The target is a MIP18 family-like domain-containing protein from Planctomycetota, and the sequence shown may be one domain of it. Its site combines a helical face, an adjacent strand and nearby loops. The binder is an antibody Fv.

Target: MSDETTPQADPTTTPEATQGPDQEDILTALKAVKDPEIGVNIVDLGLIYAVQTREGEVDVEMTLTTPACPAGPQILGEATQVIESLQGVSKANVKLVMSPPWSPDRMSEDARDELGMF

Starting binder: VH: QVQLPESGPRLVKPSETLSLTCSVSGESISSGDYSWTWIRQHPGKGLEWIGNILRLGITRYSPSLKTRLTISIDTSKNQFYLRLNSATAADTAVYYCARDSWILDDYGYAHLVIAVWGQGTTVTVSS VL: DIVMTQSPLSLPVTPGEPASISCRSSQSLLDTSGYSQLDWYLQKPGQSPQLLIYLVSNRYSGVPDRFSGSGSGTYFTLKISRVEAEDVGVYYCMQDLQIPYTFGQGTKVEIK

Co-folded model of the target and the binder:
Amino acid sequence: MSDETTPQADPTTTPEATQGPDQEDILTALKAVKDPEIGVNIVDLGLIYAVQTREGEVDVEMTLTTPACPAGPQILGEATQVIESLQGVSKANVKLVMSPPWSPDRMSEDARDELGMF
Amino acid sequence: QVQLPESGPRLVKPSETLSLTCSVSGESISSGDYSWTWIRQHPGKGLEWIGNILRLGITRYSPSLKTRLTISIDTSKNQFYLRLNSATAADTAVYYCARDSWILDDYGYAHLVIAVWGQGTTVTVSS
Amino acid sequence: DIVMTQSPLSLPVTPGEPASISCRSSQSLLDTSGYSQLDWYLQKPGQSPQLLIYLVSNRYSGVPDRFSGSGSGTYFTLKISRVEAEDVGVYYCMQDLQIPYTFGQGTKVEIK
Repeated sequence: MSDETTPQADPTTTPEATQGPDQEDILTALKAVKDPEIGVNIVDLGLIYAVQTREGEVDVEMTLTTPACPAGPQILGEATQVIESLQGVSKANVKLVMSPPWSPDRMSEDARDELGMF
Repeated sequence: QVQLPESGPRLVKPSETLSLTCSVSGESISSGDYSWTWIRQHPGKGLEWIGNILRLGITRYSPSLKTRLTISIDTSKNQFYLRLNSATAADTAVYYCARDSWILDDYGYAHLVIAVWGQGTTVTVSS
Repeated sequence: DIVMTQSPLSLPVTPGEPASISCRSSQSLLDTSGYSQLDWYLQKPGQSPQLLIYLVSNRYSGVPDRFSGSGSGTYFTLKISRVEAEDVGVYYCMQDLQIPYTFGQGTKVEIK
């Protein structure tokens, strides 16, 4: 009897069952949120450490440029509401994490140019 | 100290638009620290959250009102607004504007609390 | 919508005595933070509501320490250890876990 080996399913299968945004859509939405002290959006500042989506929920881990940023609650709150305004998102969980510490090396090239970094 | 006086017509005819203004004094509404909320209190039924607007212009509306409801902000006038189309007697209430504050919990999540309330204005929807 | 149910709806009290108000939600108010999204407000006669307690048990600025909150999940309690005349009014619990944010029916506290 001949060996009938079926090719594996395409390993690039996406979670097509979700009608919500993917990670790129979430990061794009988060660019609306700026650090009010610096005036640069939180994505280009490199404040977003992790983004995960699951069944209409979005989990984000992010940090702040300084541990005692007085705008921290506002930044996290705005990030939460921006994500929850997206079609297909029922809940956003945006958590402040302090490890690893943020550094200027995490900024995008555009953000470094905008701020005149040396 | 911040104050949030509500103003607008106190009598609205059925099917017309209910429009209210919240005039913020004592601070700039364009501050990035707050979001701005409308709540109403029905005679004998208690409090109902209507919706809010954050400084980015993003709104969140009560689903039962969403199709008739607009909340908007004018930073140059330091005001935010409630517009509720197609008013009915069920829209008769005391309307409050409020300022929401963000609070960070011990687990790193931000929570919104409705900390500062206006004095309220009574709107009656009647012929 | 999450339904918030308060008990009792009317609470006559004697000054100096404790008072307790309960609030039940139709579903759990716990979020991923480990906190239940439950706040308490007081509306004194002729005034707008004022925040008393947020996230179940945290007293808002200026709120006397005779007010305390407790609970988790679906059942919450506001306690006044010694009622004073200024504590009269209508107390509301509110959930802010999901829109629409919803209030309990209110508990009217009055001096008997």

Every structure and binding outcome here is predicted by computation, and none is measured. Numbering runs sequentially along each chain rather than following an antibody scheme. Binder residues are marked heavy or light, and each mutant is compared with the parent, the best design so far.

## Mutant 1

Problem: How would binding shift if the binder took on heavy R55V/L56M?

Solution: It is predicted to stay about the same, so the parent is kept. In CDR-H2, heavy Arg55 forms a salt bridge with target Glu78, whereas the short, uncharged valine finds no steady partner. Heavy Leu56 only grazes the target, but Met56 rests against Glu78. Heavy Leu54 also reaches Glu78, and heavy Ile58 gains a backbone hydrogen bond to target Gln81. The gains may offset the lost charge pair.

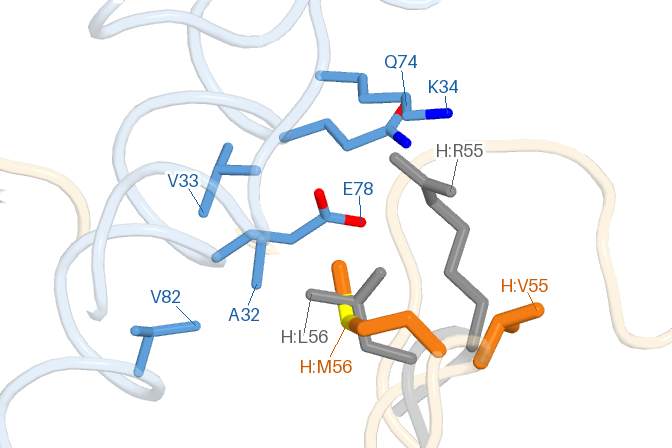
Heavy R55V/L56M near target Ala32, Glu78 and Val82, with old side chains gray, new ones orange and target residues blue. Only one of the repeated predictions is pictured each time, with dashes for its possible hydrogen bonds; the discussion ignores those that don't recur across predictions.

## Mutant 2

Problem: Does heavy L56M alone make the binder stickier?

Solution: Yes, it is predicted to be stickier, and this mutant becomes the parent. Heavy Met56 itself only brushes target Ala32 and Glu78. However, the new contacts of heavy Leu54 with target Glu78 and heavy Ile58 with target Gln81 appear again. Flexible, unbranched methionine may let the loop settle more closely against the helix. The comparison with mutant 1 also suggests that R55V cancels this benefit.

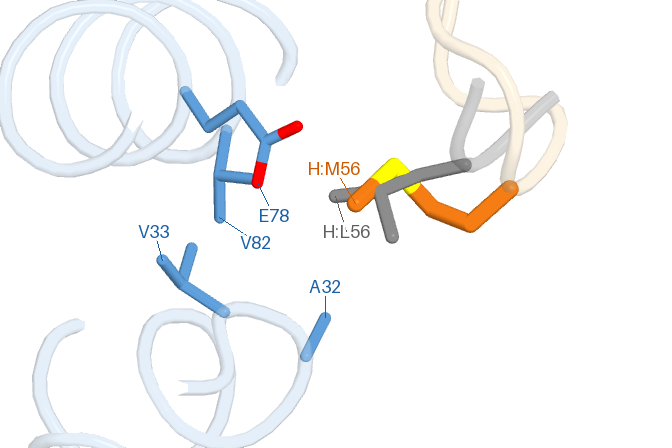
Heavy L56M beside target Ala32, Val33, Glu78 and Val82.

## Mutant 3

Problem: Does the heavy G32Y/L54F mutant gain or lose affinity?

Solution: It loses a great deal of predicted affinity, and the parent stays. In CDR-H1, heavy Gly32 makes a backbone hydrogen bond to target Gln74, which Tyr32 trades for packing on target Pro36 and Gln74. Heavy Phe54 keeps leucine's contact with target Gln81 but loses Glu78. Gln81 also loses its hydrogen bonds to heavy Asn52 and Ile58 and its packing with heavy Arg60. The added bulk probably disturbs the fit around Gln81, though either ring could be responsible.

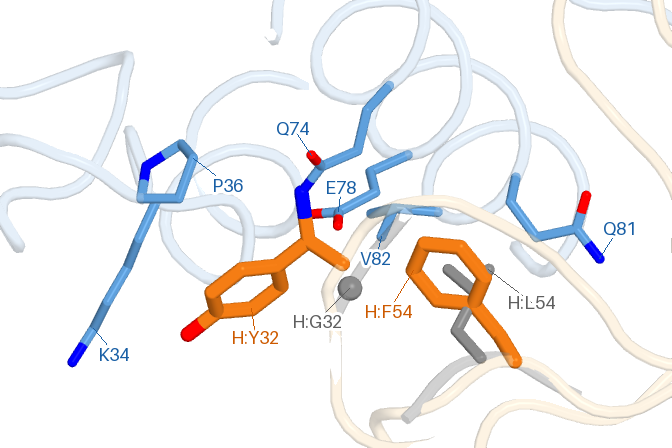
Heavy G32Y/L54F with target Pro36, Gln74, Glu78 and Gln81.

## Mutant 4

Problem: Is the light T32Q/Q98H mutant worse at binding than the parent?

Solution: No, the two are predicted to be comparable, and the parent is retained. In CDR-L1, light Gln32 lies against target Asn93 as threonine does, and its longer polar side chain adds a hydrogen bond to target Asp59. In CDR-L3, light Gln98 skims target Ser90, while His98 leans on target Lys91. The extra contacts bring no evident benefit, perhaps because they lie at the rim of the interface.

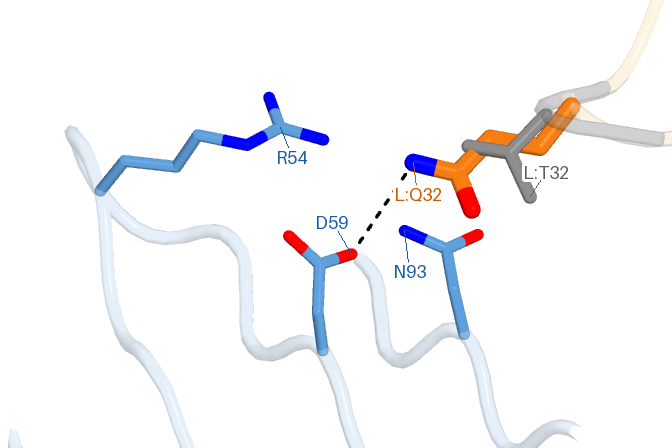
Light T32Q with target Arg54, Asp59 and Asn93.

## Mutant 5

Problem: After heavy G108Y/Y109Q, does the binder hold the target more or less avidly?

Solution: Less avidly, by prediction, so neither mutation is kept. In CDR-H3, heavy Gly108 forms a backbone-to-backbone hydrogen bond with target Leu96, and heavy Tyr109 lies along target Asn93, Val94 and Lys95. Tyr108 packs on Leu96 without that bond, and Gln109 hardly reaches the strand. Both the backbone pairing and the broad aromatic surface probably matter, but this mutant cannot separate them.

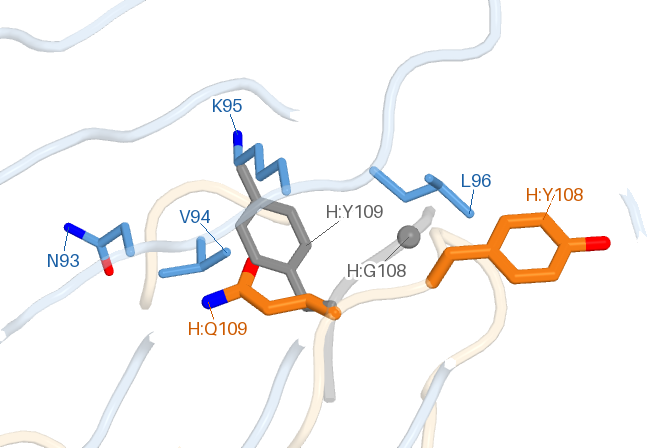
Heavy G108Y/Y109Q along target Asn93, Val94, Lys95 and Leu96.

## Mutant 6

Problem: What would heavy M56F do to binding?

Solution: The prediction shows little change, and the parent keeps methionine. The ring of heavy Phe56 packs on target Ala32, Glu78 and Val82, where Met56 makes only glancing contact. There seems to be room for a larger hydrophobic group, but the added contact does not translate into a better outcome.

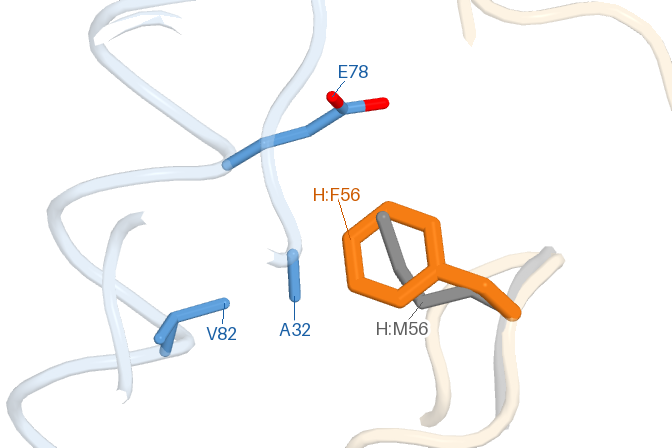
Heavy M56F beside target Ala32, Glu78 and Val82.

## Mutant 7

Problem: Is the binder stickier with heavy Y109G/A110H?

Solution: No, it is predicted to be less sticky, and the parent stands. Glycine at heavy 109 gives up all of tyrosine's packing along the target strand. Heavy His110 keeps alanine's contact with target Leu76, and adds packing and a hydrogen bond to target Thr80. Heavy Leu104 also picks up target Leu96. Since mutant 5 likewise removes Tyr109 and falls behind, the missing ring is the likeliest cause, although histidine is not tested alone.

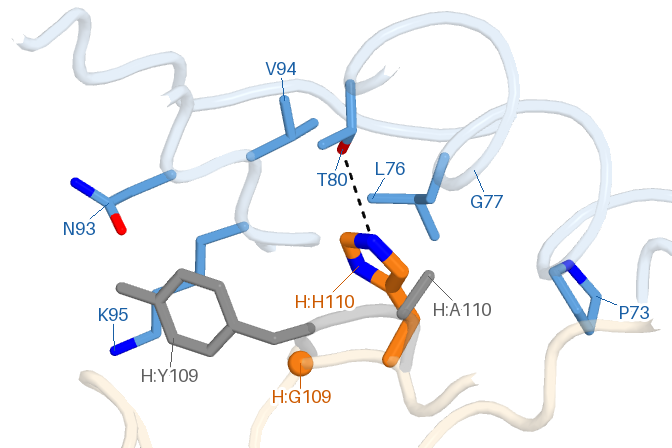
Heavy Y109G/A110H with target Leu76, Thr80, Asn93, Val94 and Lys95.

## Mutant 8

Problem: Does heavy R55Q raise or lower affinity?

Solution: It lowers predicted affinity and is dropped. Heavy Gln55 is polar but neutral, and only brushes target Glu78, where arginine forms a salt bridge. Together with the valine in mutant 1, this suggests that a long, positive side chain suits this acidic part of the helix.

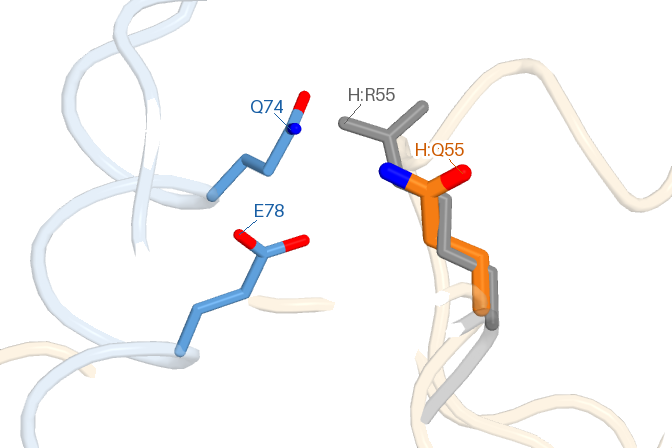
Heavy R55Q near target Gln74 and Glu78.

## Mutant 9

Problem: Does the heavy R60H mutant bind worse than the parent?

Solution: Yes, it is predicted to be far worse, and the parent is unchanged. Heavy Arg60, in CDR-H2, lies against target Gln81 and forms a salt bridge with target Glu84. With histidine, the binder cannot be placed reliably on the target, so there are no new contacts to read. Histidine is shorter and mostly neutral, which suggests that this position needs reach, positive charge or both.

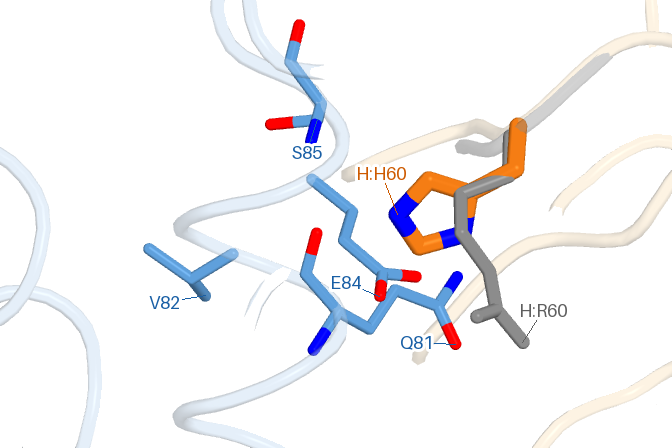
Heavy R60H laid onto the parent's pose, with target Gln81, Glu84 and Ser85.

## Mutant 10

Problem: With heavy W102F/Y107D, is the target bound more or less avidly?

Solution: More avidly, according to the prediction, and both mutations pass to the new parent. In CDR-H3, heavy Phe102 keeps tryptophan's packing on target Pro73 and Gly77 and adds Gln81. Heavy Asp107, like tyrosine, only skims target Lys95 and Leu96. Heavy Ser35 gains a hydrogen bond to Gln81 and heavy Arg60 packs on target Glu84 and Ser85, while heavy Ile58 loses its bond to Gln81. The smaller ring may fit the helix better, or aspartate may benefit from the nearby lysine's charge; neither mutation is isolated.

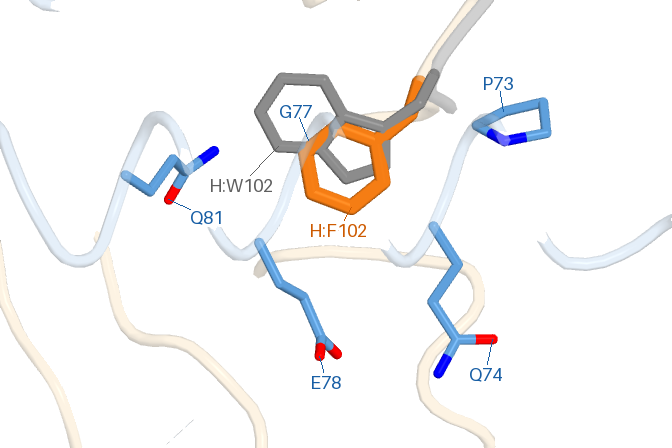
Heavy W102F against target Pro73, Gly77 and Gln81.

## Mutant 11

Problem: How would binding respond to heavy D33F/R60K?

Solution: It is predicted to strengthen, making this mutant the parent. In CDR-H1, heavy Asp33 hardly meets target Gln74, whereas Phe33 settles on target Pro70 and Ala71, a nonpolar patch suited to a ring. Heavy Lys60 still packs on target Gln81 but gives up Ser85 and Glu84, including the salt bridge.

Heavy Tyr34 and Ile58 gain backbone hydrogen bonds to target Gln74 and Gln81, respectively, and heavy Met56 packs on target Ala32. Heavy Ser35 and Phe102 let go of Gln81, and heavy Arg55 loses its salt bridge to target Glu78. Neither salt bridge is therefore indispensable in this combination. The new hydrophobic packing plausibly outweighs the losses, but the credit belongs to the pair.

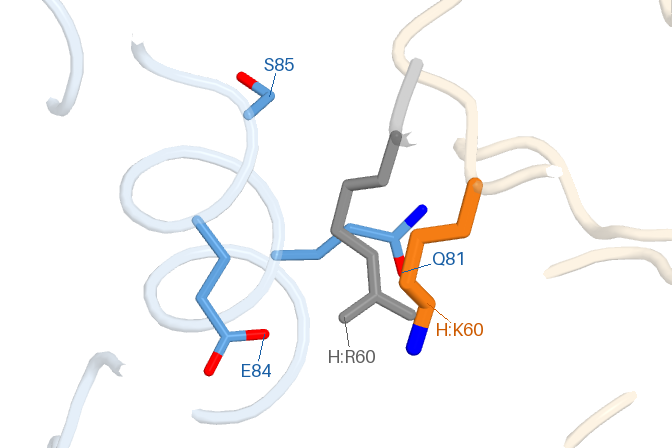
Heavy R60K with target Gln81, Glu84 and Ser85.

## Mutant 12

Problem: Does heavy N52W give a stickier binder?

Solution: No, the modelled binder is less sticky, and asparagine stays. In CDR-H2, heavy Asn52 hydrogen-bonds to target Gln81, while Trp52 only presses against it. Heavy Phe33 moves from target Pro70 and Ala71 to Gln74, and heavy Tyr34 loses its backbone bond to Gln74. The polar contacts of heavy Ser35 and Arg55 return but do not compensate. A small polar side chain seems to suit this spot better than a bulky ring.

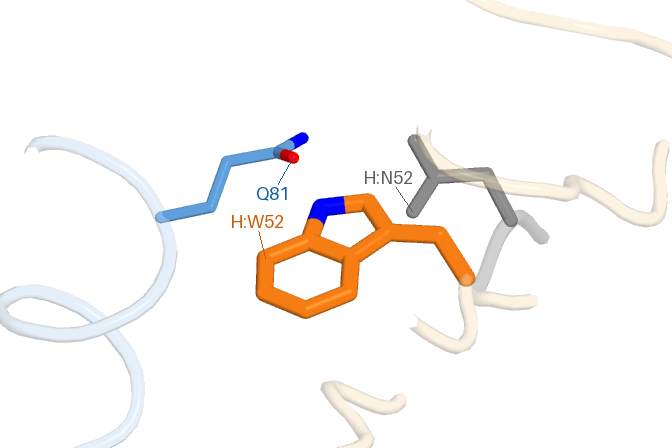
Heavy N52W beside target Gln81.

## Mutant 13

Problem: Is affinity gained or lost with heavy F102L/G108N?

Solution: Predicted affinity is lost, so the parent remains. Heavy Phe102 covers target Pro73, Gln74 and Gly77, whereas Leu102 touches Pro73 and Leu76. Heavy Asn108 preserves the backbone bond to target Leu96 and adds packing there. The binder shifts: heavy Phe33 leaves target Pro70 and Ala71 for Pro73, Gln74 and Gly77, and heavy Tyr34 loses its bond to Gln74. A flat ring at heavy 102 may hold the binder in register on the helix, though asparagine could also contribute to the shift.

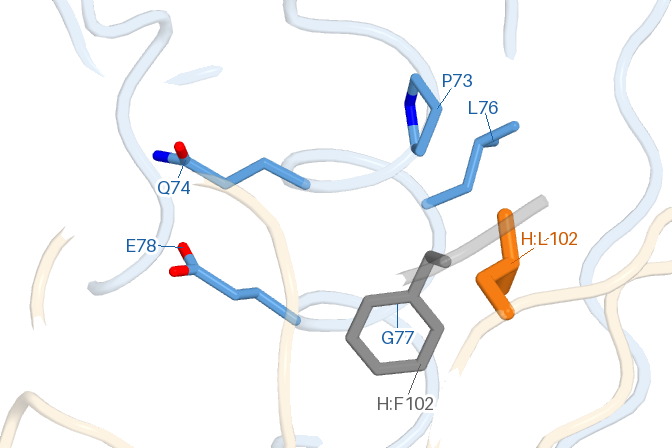
Heavy F102L with target Pro73, Gln74, Leu76 and Gly77.

## Mutant 14

Problem: Is heavy K60E with light T32I worse at binding than the parent?

Solution: Yes, far worse in the prediction, and both mutations are discarded. In the parent, heavy Lys60 rests on target Gln81, and light Thr32 packs on and hydrogen-bonds to target Asn93. The mutant has no dependable placement, so any explanation is an inference. Glutamate would put negative charge near target Glu84, and isoleucine lacks threonine's hydroxyl. Mutant 9 makes heavy 60 the stronger suspect, but both changes may hurt.

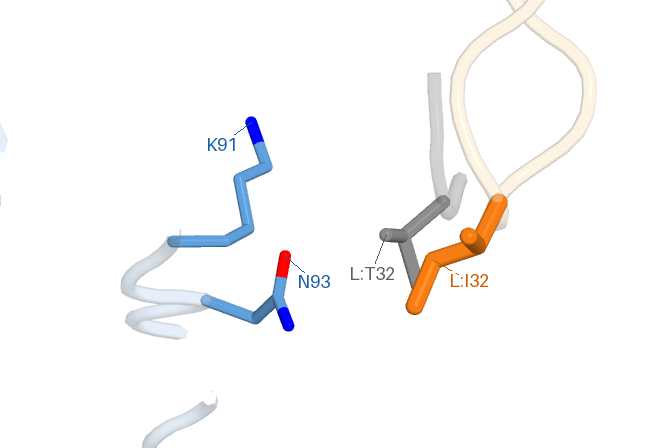
Light T32I laid onto the parent's pose, near target Lys91 and Asn93.

## What the target wants

The best design overall is mutant 11, carrying heavy D33F/L56M/R60K/W102F/Y107D and the original light chain. It is predicted to bind far better than the starting binder, and its interface is modelled with confidence.

Final binder: VH: QVQLPESGPRLVKPSETLSLTCSVSGESISSGFYSWTWIRQHPGKGLEWIGNILRMGITKYSPSLKTRLTISIDTSKNQFYLRLNSATAADTAVYYCARDSFILDDDGYAHLVIAVWGQGTTVTVSS VL: DIVMTQSPLSLPVTPGEPASISCRSSQSLLDTSGYSQLDWYLQKPGQSPQLLIYLVSNRYSGVPDRFSGSGSGTYFTLKISRVEAEDVGVYYCMQDLQIPYTFGQGTKVEIK

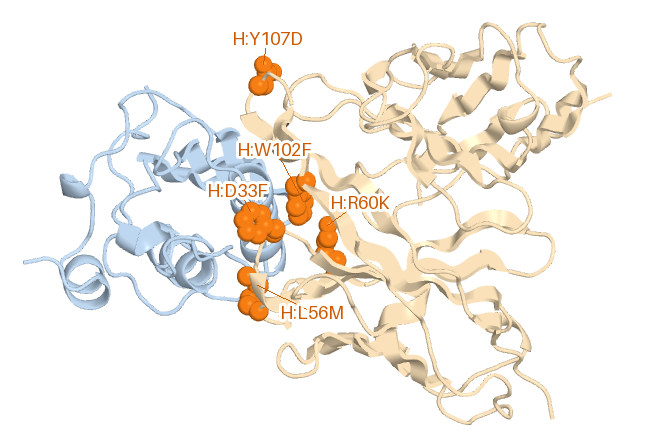
The final complex, with the target pale blue, the binder pale orange and side chains that differ from the start as orange spheres.

On the helical face, the predictions favor phenylalanine at heavy 102 over target Pro73, Gln74 and Gly77, and at heavy 33 over target Pro70 and Ala71, although each arrives with a second mutation. Target Gln81 is a hub, met by small polar Asn52, Leu54, the Ile58 backbone and Lys60 of the heavy chain. Long, positive side chains are favored at heavy 55 and 60, even without a persistent salt bridge, and methionine or phenylalanine suits heavy 56.

Along the strand, the predictions favor heavy Tyr109 across target Asn93 to Lys95, a heavy 108 backbone paired with target Leu96, and a polar residue at light 32. Heavy Leu104 and Ala110 supply nonpolar contact with target Leu76.

The predictions argue against tryptophan at heavy 52, paired rings at heavy 32 and 54, histidine or probably an acid at heavy 60, and removing the ring at heavy 102 or 109. Extra contacts alone do not ensure better predicted binding, especially when they displace existing packing and backbone hydrogen bonds.